Redesigning a minibinder against chorismate mutase

The target was chorismate mutase from Methyloligella, possibly a single domain of it.

Target sequence: MPVPAGRCSNMDEVREEIDRIDRTLVDLIAERFSYVDRAWQLKVSPDEARVPWRVQQVIDKVKAHAQHRNLPPELAEALWRQMIGWFIQYEEEKLRASSAQYGPKD

Starting binder: NEFEEAMRRIEEEFEAFMELLAEAYEAFRRLLKRMIRKGIITREQAREIMRRFLEFLSFLFEAEERREERAREELRRRRRRERREAQ

Co-folded model of the target and the binder:
Amino acid sequence: MPVPAGRCSNMDEVREEIDRIDRTLVDLIAERFSYVDRAWQLKVSPDEARVPWRVQQVIDKVKAHAQHRNLPPELAEALWRQMIGWFIQYEEEKLRASSAQYGPKD
Amino acid sequence: NEFEEAMRRIEEEFEAFMELLAEAYEAFRRLLKRMIRKGIITREQAREIMRRFLEFLSFLFEAEERREERAREELRRRRRRERREAQ
Repeated sequence: MPVPAGRCSNMDEVREEIDRIDRTLVDLIAERFSYVDRAWQLKVSPDEARVPWRVQQVIDKVKAHAQHRNLPPELAEALWRQMIGWFIQYEEEKLRASSAQYGPKD
Repeated sequence: NEFEEAMRRIEEEFEAFMELLAEAYEAFRRLLKRMIRKGIITREQAREIMRRFLEFLSFLFEAEERREERAREELRRRRRRERREAQ
């Protein structure tokens, strides 16, 4: 049973709960990555990996949700820009490699 | 209040603009895919066409970003002026 943050009695309990949460975060990021991996397959050009208004739309949404949950919006923005940046590079590489051998997949 | 309402209106206008870009982009991608399937253009031609289209849409987006930021700054400057004059 998870121990709520306000009811942890020592650092061992805090660290256990943080470790549990970190595993869940990795699982969710992996799931998000699976959709990124599908997305490049639906695109025509490597330039579609870096669509600036799409990035801005995502950032706006996570900042608003962070504000609602009392998480600093600037922290959420920093984290999502890092993650999205890595995914953009991944999509660019995949699209470029796919174009060199054969066109976009269905 | 008036300031918060004006800021929200600027945000709503920017969001609507981004949706317009998204609609144009998605429609254009569908067109290019159809043209490839029908043999009207090659995949390499579609890549170049999309690159140029995205350059244009990105230019429009960046221009609108600058316009939105200027509008926000004007509101903040006006509020500061009004607060000072209201003393």

All structures and outcomes here were computed rather than measured, with each change judged from a predicted model of the interface.

1. M18F/E44Y/R47N was predicted to diminish binding sharply relative to the starting design, the first parent. Binder Phe18 lost methionine's contact with target Gln56. The shorter Asn47 hydrogen-bonded to target Ser45 but no longer reached Ser99, while binder Tyr44 found target Pro104. The binder's Glu19 also lost its hydrogen bond to target Gln57. No single replacement could be blamed.

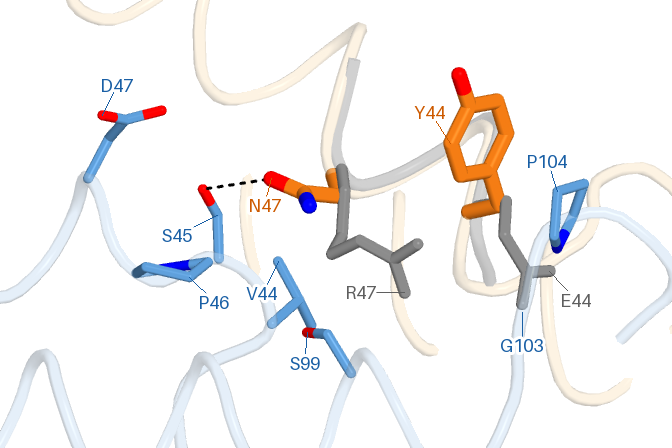
R47N and E44Y near target Ser45, Ser99 and Pro104, with old side chains gray, new ones orange and target residues blue. Each close-up shows one of several predicted models, with close polar atoms joined by dashes; only those that persist from model to model count as bonds in the text.

2. F61I scored about level with the parent, which was kept. On the binder's second helix, Phe61 had rested against target Pro52, Trp53 and Gln56; the smaller isoleucine reached only Trp53. Binder Met18 and Glu19 lost contacts too, so nonpolar packing on Trp53 may have mattered more than those neighboring interactions.

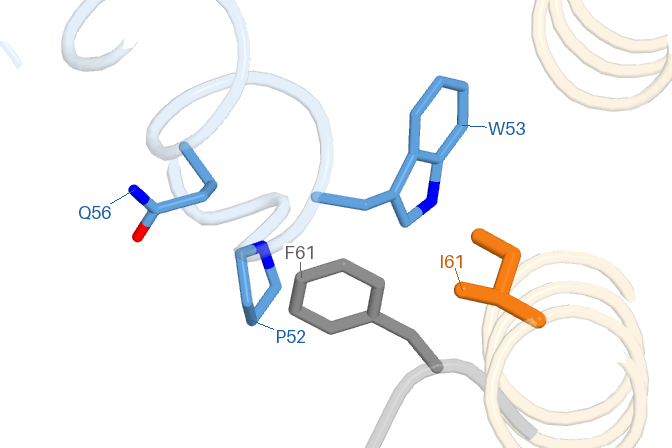
F61I beside target Pro52, Trp53 and Gln56.

3. R47L was expected to be a much weaker binder. The parent's Arg47 had lain against target Ser45 and Ser99, but with leucine the binder could not be placed reliably. Leucine cannot hydrogen-bond through its side chain, and probably suited these polar surroundings poorly.

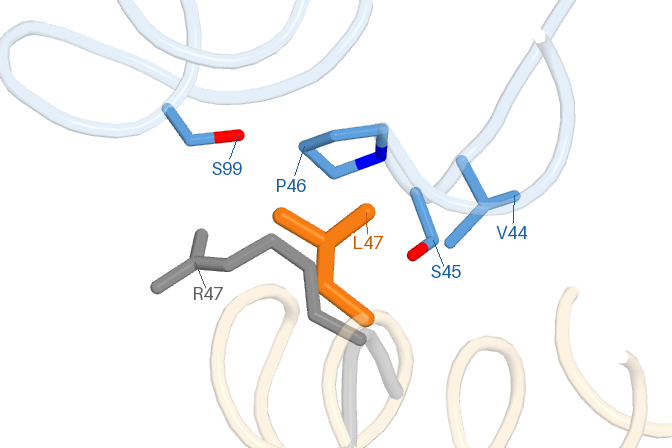
R47L, overlaid on the parent's pose, near target Ser45 and Ser99.

4. R47Q/L54I was predicted to boost binding and became the parent. Binder Gln47 hydrogen-bonded to target Ser99 and the backbone of Val44, while packing against Val44 and Ser45. Binder Ile54 touched target Asp47 and Glu48, just as leucine had. The new bonds made glutamine's amide a plausible source of the gain, although neither replacement was tested alone.

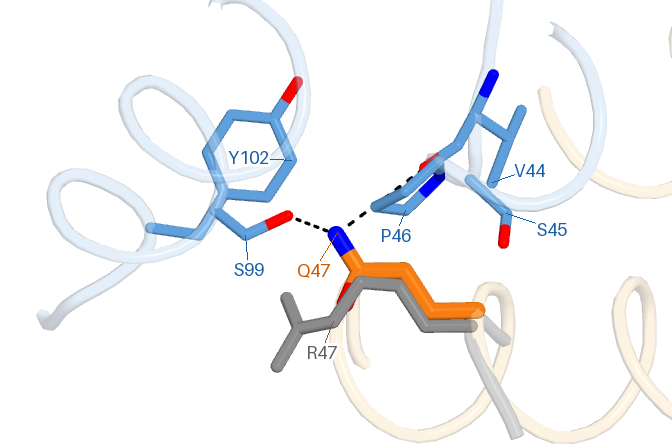
R47Q among target Val44, Ser45 and Ser99.

5. R29I/M50Q/S58Y scored far below the parent and gave no dependable model of the complex. Isoleucine could not keep binder Arg29's salt bridge to target Glu48. Glutamine replaced the binder methionine lying on target Ser45 and Glu48, and tyrosine added bulk where a serine had grazed target Pro52 and Trp53. Any of these could have been responsible.

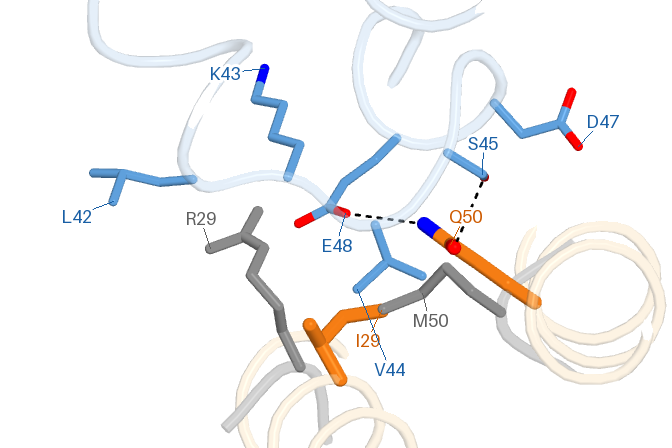
M50Q and R29I near target Lys43, Ser45 and Glu48.

6. With R43M/Q47F, predicted binding fell steeply. Binder Phe47 lay against target Ser45 and Pro46 but could make neither of glutamine's hydrogen bonds, and binder Met43 lost arginine's contact with target Tyr102. As in round 3, a nonpolar side chain at binder position 47 accompanied a large loss.

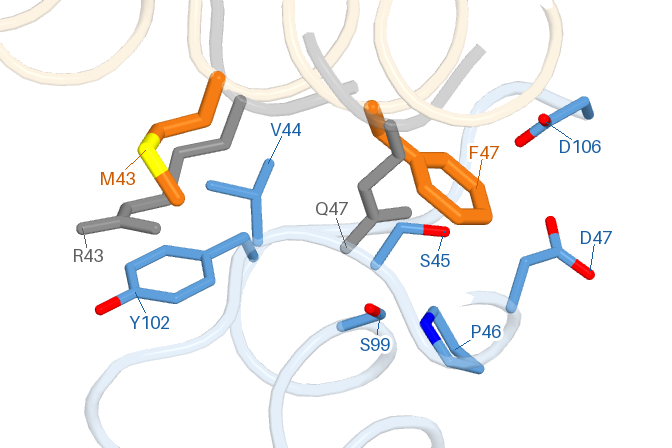
Q47F and R43M near target Ser45, Pro46 and Tyr102.

7. R43M alone left predicted binding essentially unchanged and was not carried forward. Binder Met43 traded target Tyr102 for Val44, Gly103 and Pro104, and binder Arg37 gained a salt bridge to target Asp106. Since methionine was tolerated, Q47F was the likely cause of the previous round's loss.

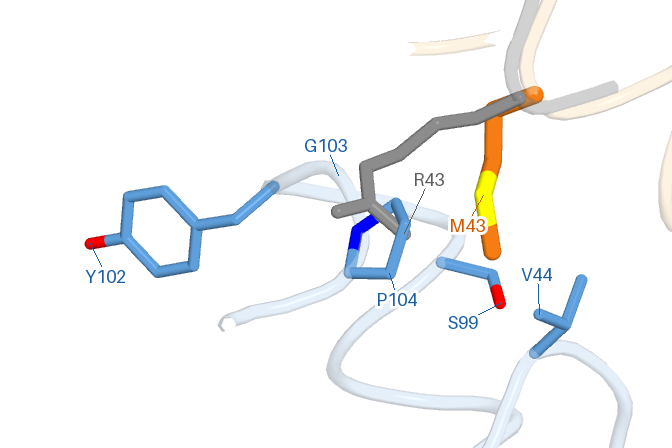
R43M beside target Val44, Tyr102, Gly103 and Pro104.

8. E19Y/L21Y/A22F was predicted to make a far weaker binder. On the binder's first helix, Glu19 had hydrogen-bonded to target Gln57, Leu21 had packed against target Trp53, and Ala22 had brushed both. None of the three aromatic replacements held a stable contact, and binder Met18 lost target Gln56 and Gln57. Together, the rings may have been too bulky for this face.

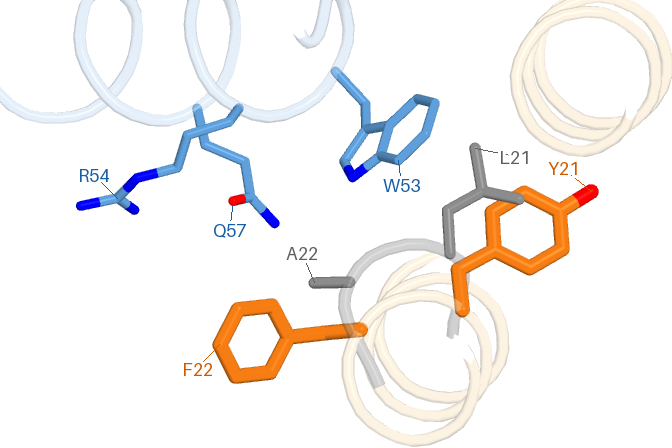
L21Y and A22F near target Trp53, Arg54 and Gln57.

9. R43I/I54Y/E65N scored well below the parent. Binder Tyr54 kept target Asp47 but exchanged Glu48 for Arg50 and Pro52, hydrogen-bonding to the Arg50 backbone. Binder Ile43 added target Gly103 to its Tyr102 contact, and binder Asn65 lost a marginal touch on target Gln56. These contacts did not readily explain so large a drop.

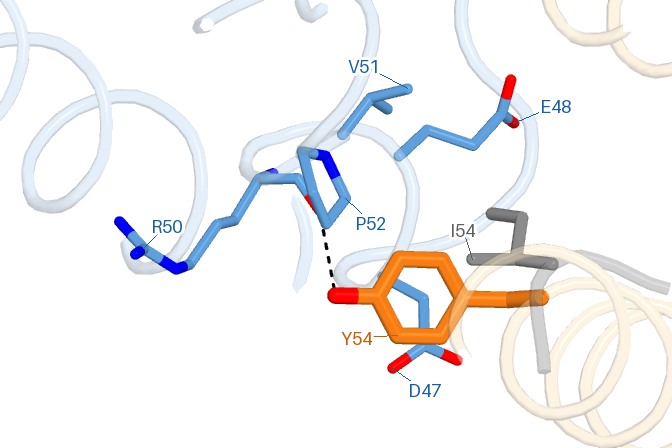
I54Y among target Asp47, Glu48, Arg50 and Pro52.

10. L57W was expected to be a stronger binder and became the new parent. Like leucine, binder Trp57 packed against target Trp53, but its broad indole ring presumably covered more of that aromatic side chain. Binder Arg43 also picked up target Pro104. This time the gain belonged to a single replacement.

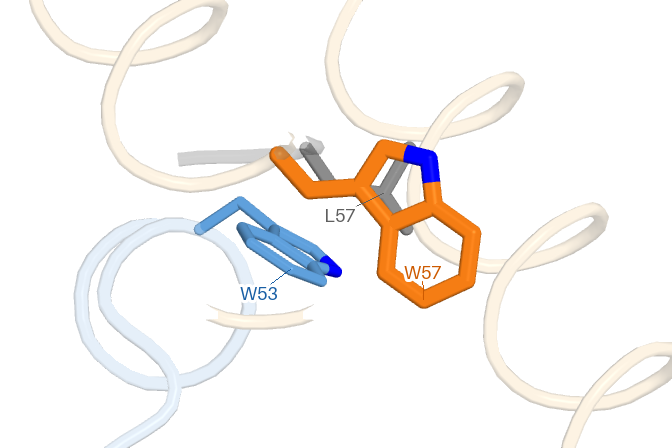
L57W against target Trp53.

11. F14H/A22V was predicted to diminish binding greatly. Binder Phe14 had only skimmed target Gln56, and binder Ala22 target Trp53, Arg54 and Gln57; neither replacement kept a lasting contact. Binder Leu21 also lost target Trp53, and Met18 lost target Gln56 and Gln57. Changes at the margins had apparently unsettled this stretch of the first helix.

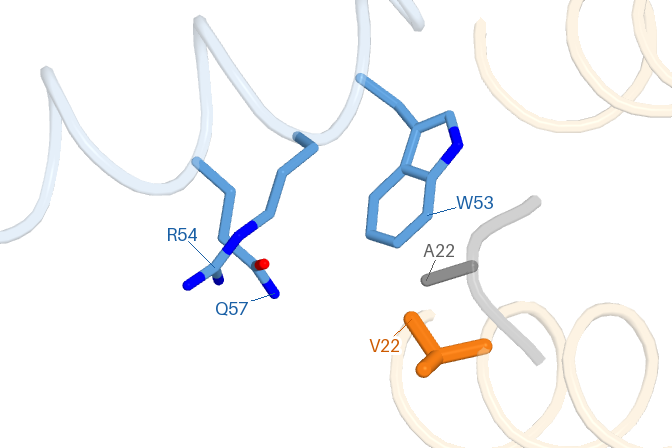
A22V near target Trp53, Arg54 and Gln57.

12. R29I/F61W/E65T fell far below the parent in score. Binder Trp61 kept all of phenylalanine's partners, and Thr65 gave up only a faint contact. Binder Ile29 still touched target Glu48, but the salt bridge was gone, as was binder Tyr25's hydrogen bond to that carboxylate. Binder Met18 lost contacts again. Together with round 5, this suggested, without isolating it, that Arg29 mattered.

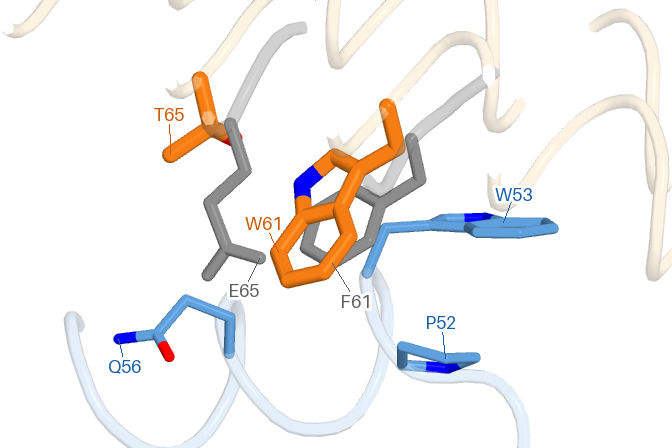
F61W and E65T near target Pro52, Trp53 and Gln56.

13. A much weaker binder was expected from K33E/F61L. Binder Lys33 had hydrogen-bonded to the backbone of target Leu42 and packed against Val44; glutamate, which cannot donate to a backbone carbonyl, scarcely reached either. Binder Leu61 lost target Gln56. Because isoleucine had been tolerated at position 61, the charge reversal was the likelier cause.

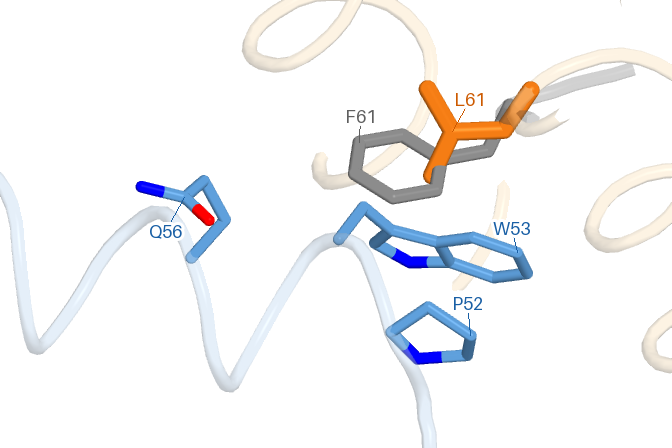
F61L beside target Pro52, Trp53 and Gln56.

14. A22Q/Y25H/R43L scored above the parent and replaced it. Where alanine had made only glancing contact, binder Gln22 hydrogen-bonded to target Trp53 and packed against Arg54. Binder His25 lost target Val51 but kept tyrosine's Glu48 hydrogen bond and Trp53 contact. Binder Leu43 stayed on target Pro104, and Glu19 regained its bond to target Gln57. Glutamine's polar tip may have helped, but the credit could not be divided.

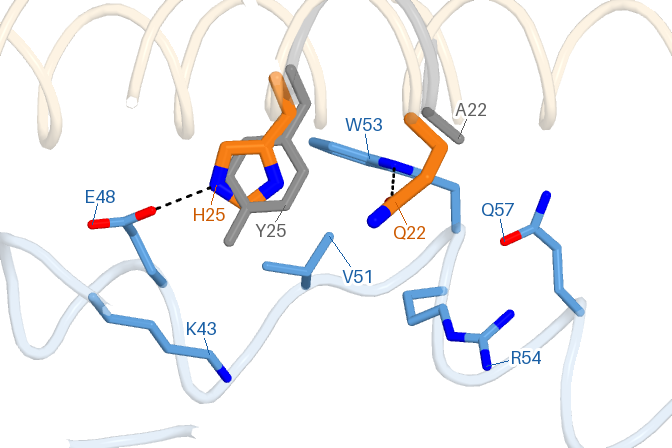
Y25H and A22Q around target Glu48, Trp53 and Arg54.

15. W57L/E65L/R77A made no clear difference to predicted binding, so the parent stayed. Binder Leu57 still packed against target Trp53, while Leu65 and Ala77 had no persistent target partners. Reversing round 10 might have been costly; either tryptophan mattered less in this parent or the other replacements compensated.

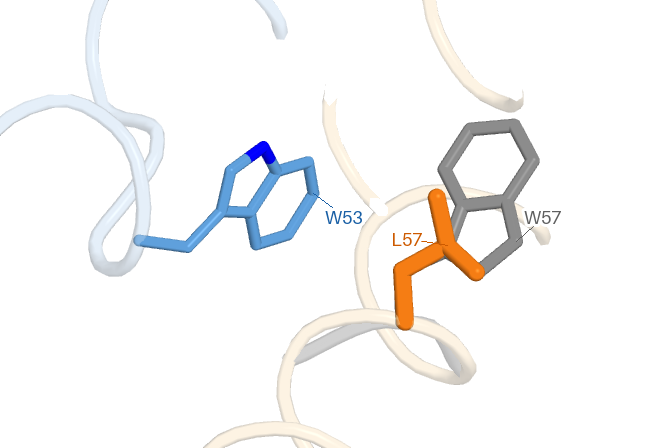
W57L against target Trp53.

16. Q22E/F61L was predicted to diminish binding. Binder Glu22 kept the hydrogen bond to target Trp53 but lost the packing against Arg54, despite their opposite charges. Binder Leu61 again failed to reach target Gln56, and Glu19's bond to target Gln57 disappeared. Either replacement could have contributed.

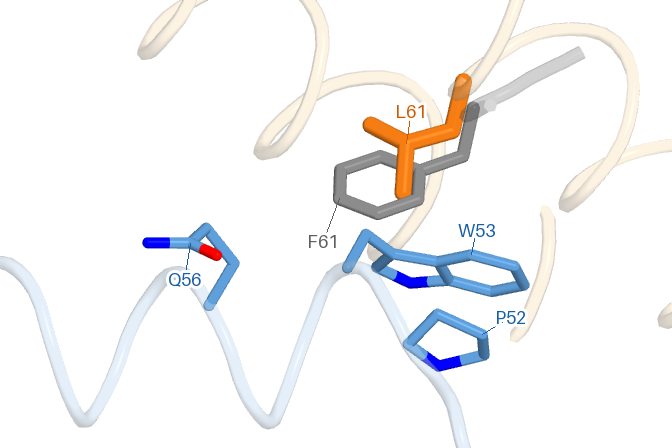
F61L near target Pro52, Trp53 and Gln56.

17. R51H scored much the same as the parent and was not adopted. Binder Arg51 had packed against target Asp47, and histidine did so too while adding a hydrogen bond. The extra bond brought no evident benefit, perhaps because it was offset by losing arginine's positive charge beside an acid.

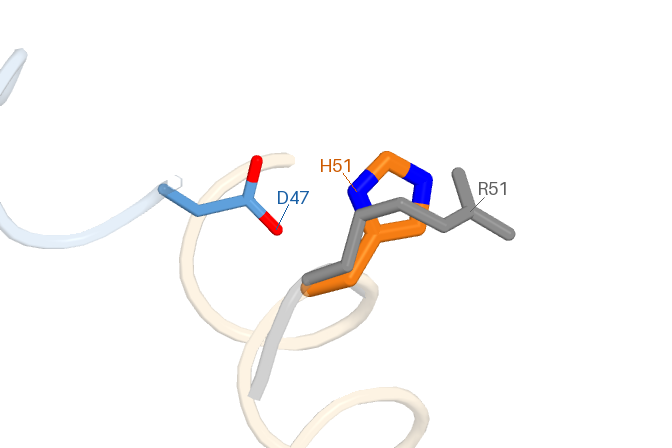
R51H beside target Asp47.

18. M18L/S58T/E68H was expected to bind about as well as the parent, which was retained. Binder Leu18 preserved methionine's packing against target Trp53, Gln56 and Gln57, as might be expected of a similarly sized nonpolar side chain. Binder Thr58 settled against target Pro52, and His68 had no steady partner. Binder Glu19's hydrogen bond was lost without apparent cost.

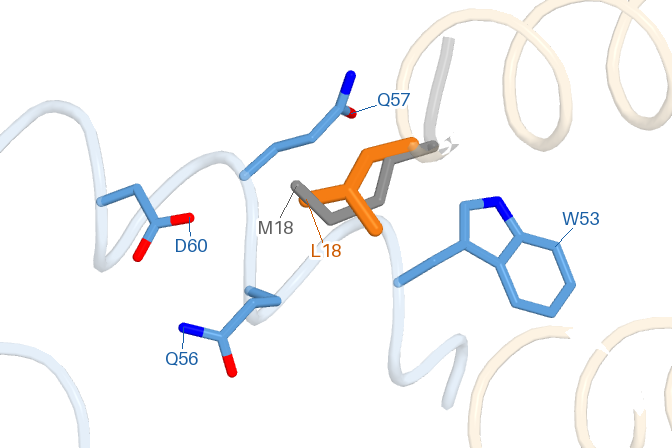
M18L among target Trp53, Gln56 and Gln57.

19. M18T/I36Q/Q47S scored below the parent. Binder Thr18 kept target Trp53 and made a backbone hydrogen bond with Gln57, but packed against neither Gln56 nor Gln57. Binder Gln36 lost isoleucine's contact with target Pro104. Binder Ser47 still bonded to the backbone of target Val44 but seemed too short for Ser99. The loss may have been shared among all three.

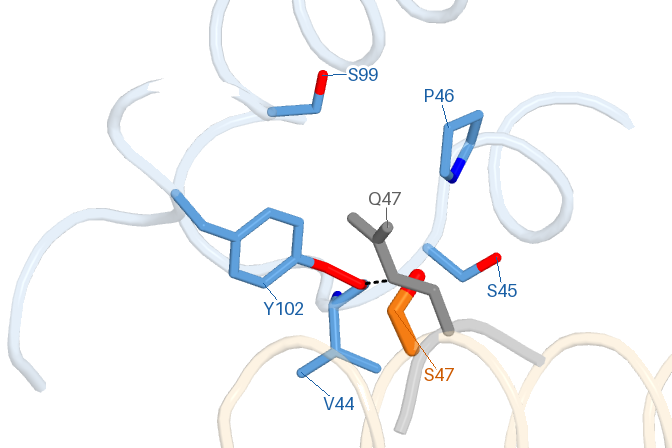
Q47S near target Val44, Ser45 and Ser99.

The best design was the one from round 14, carrying A22Q/Y25H/R43L/R47Q/L54I/L57W. It scored far above the starting binder, and its interface was predicted with confidence.

Final binder: NEFEEAMRRIEEEFEAFMELLQEAHEAFRRLLKRMIRKGIITLEQAQEIMRRFIEFWSFLFEAEERREERAREELRRRRRRERREAQ

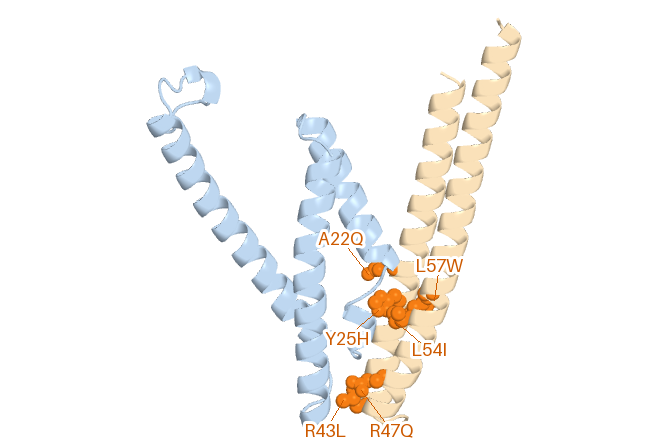
The final complex, with the target pale blue, the binder pale orange and side chains that differ from the start as orange spheres.

Overall, the predictions favored a binder that surrounded target Trp53 with nonpolar side chains: methionine or leucine at binder position 18, Leu21, Trp57 and Phe61, with leucine at 57 and isoleucine at 61 tolerated in some parents. Binder Gln22 added a hydrogen bond at the edge of that patch.

Along the target's Leu42 to Glu48 stretch, they favored well-placed polar groups. Binder Arg29 and a hydrogen-bonding ring at 25 engaged target Glu48, Lys33 reached the target backbone, and Gln47 linked target Val44 to Ser99. Binder Met50 and Ile54 packed alongside, while Ile36 and Leu43 covered target Pro104.

The clearest thing to avoid was a nonpolar side chain at binder position 47. On evidence from combined replacements only, the predictions also disfavored removing the positive charge at 29 or 33, crowding positions 19, 21 and 22 with aromatic rings, and placing tyrosine at 54.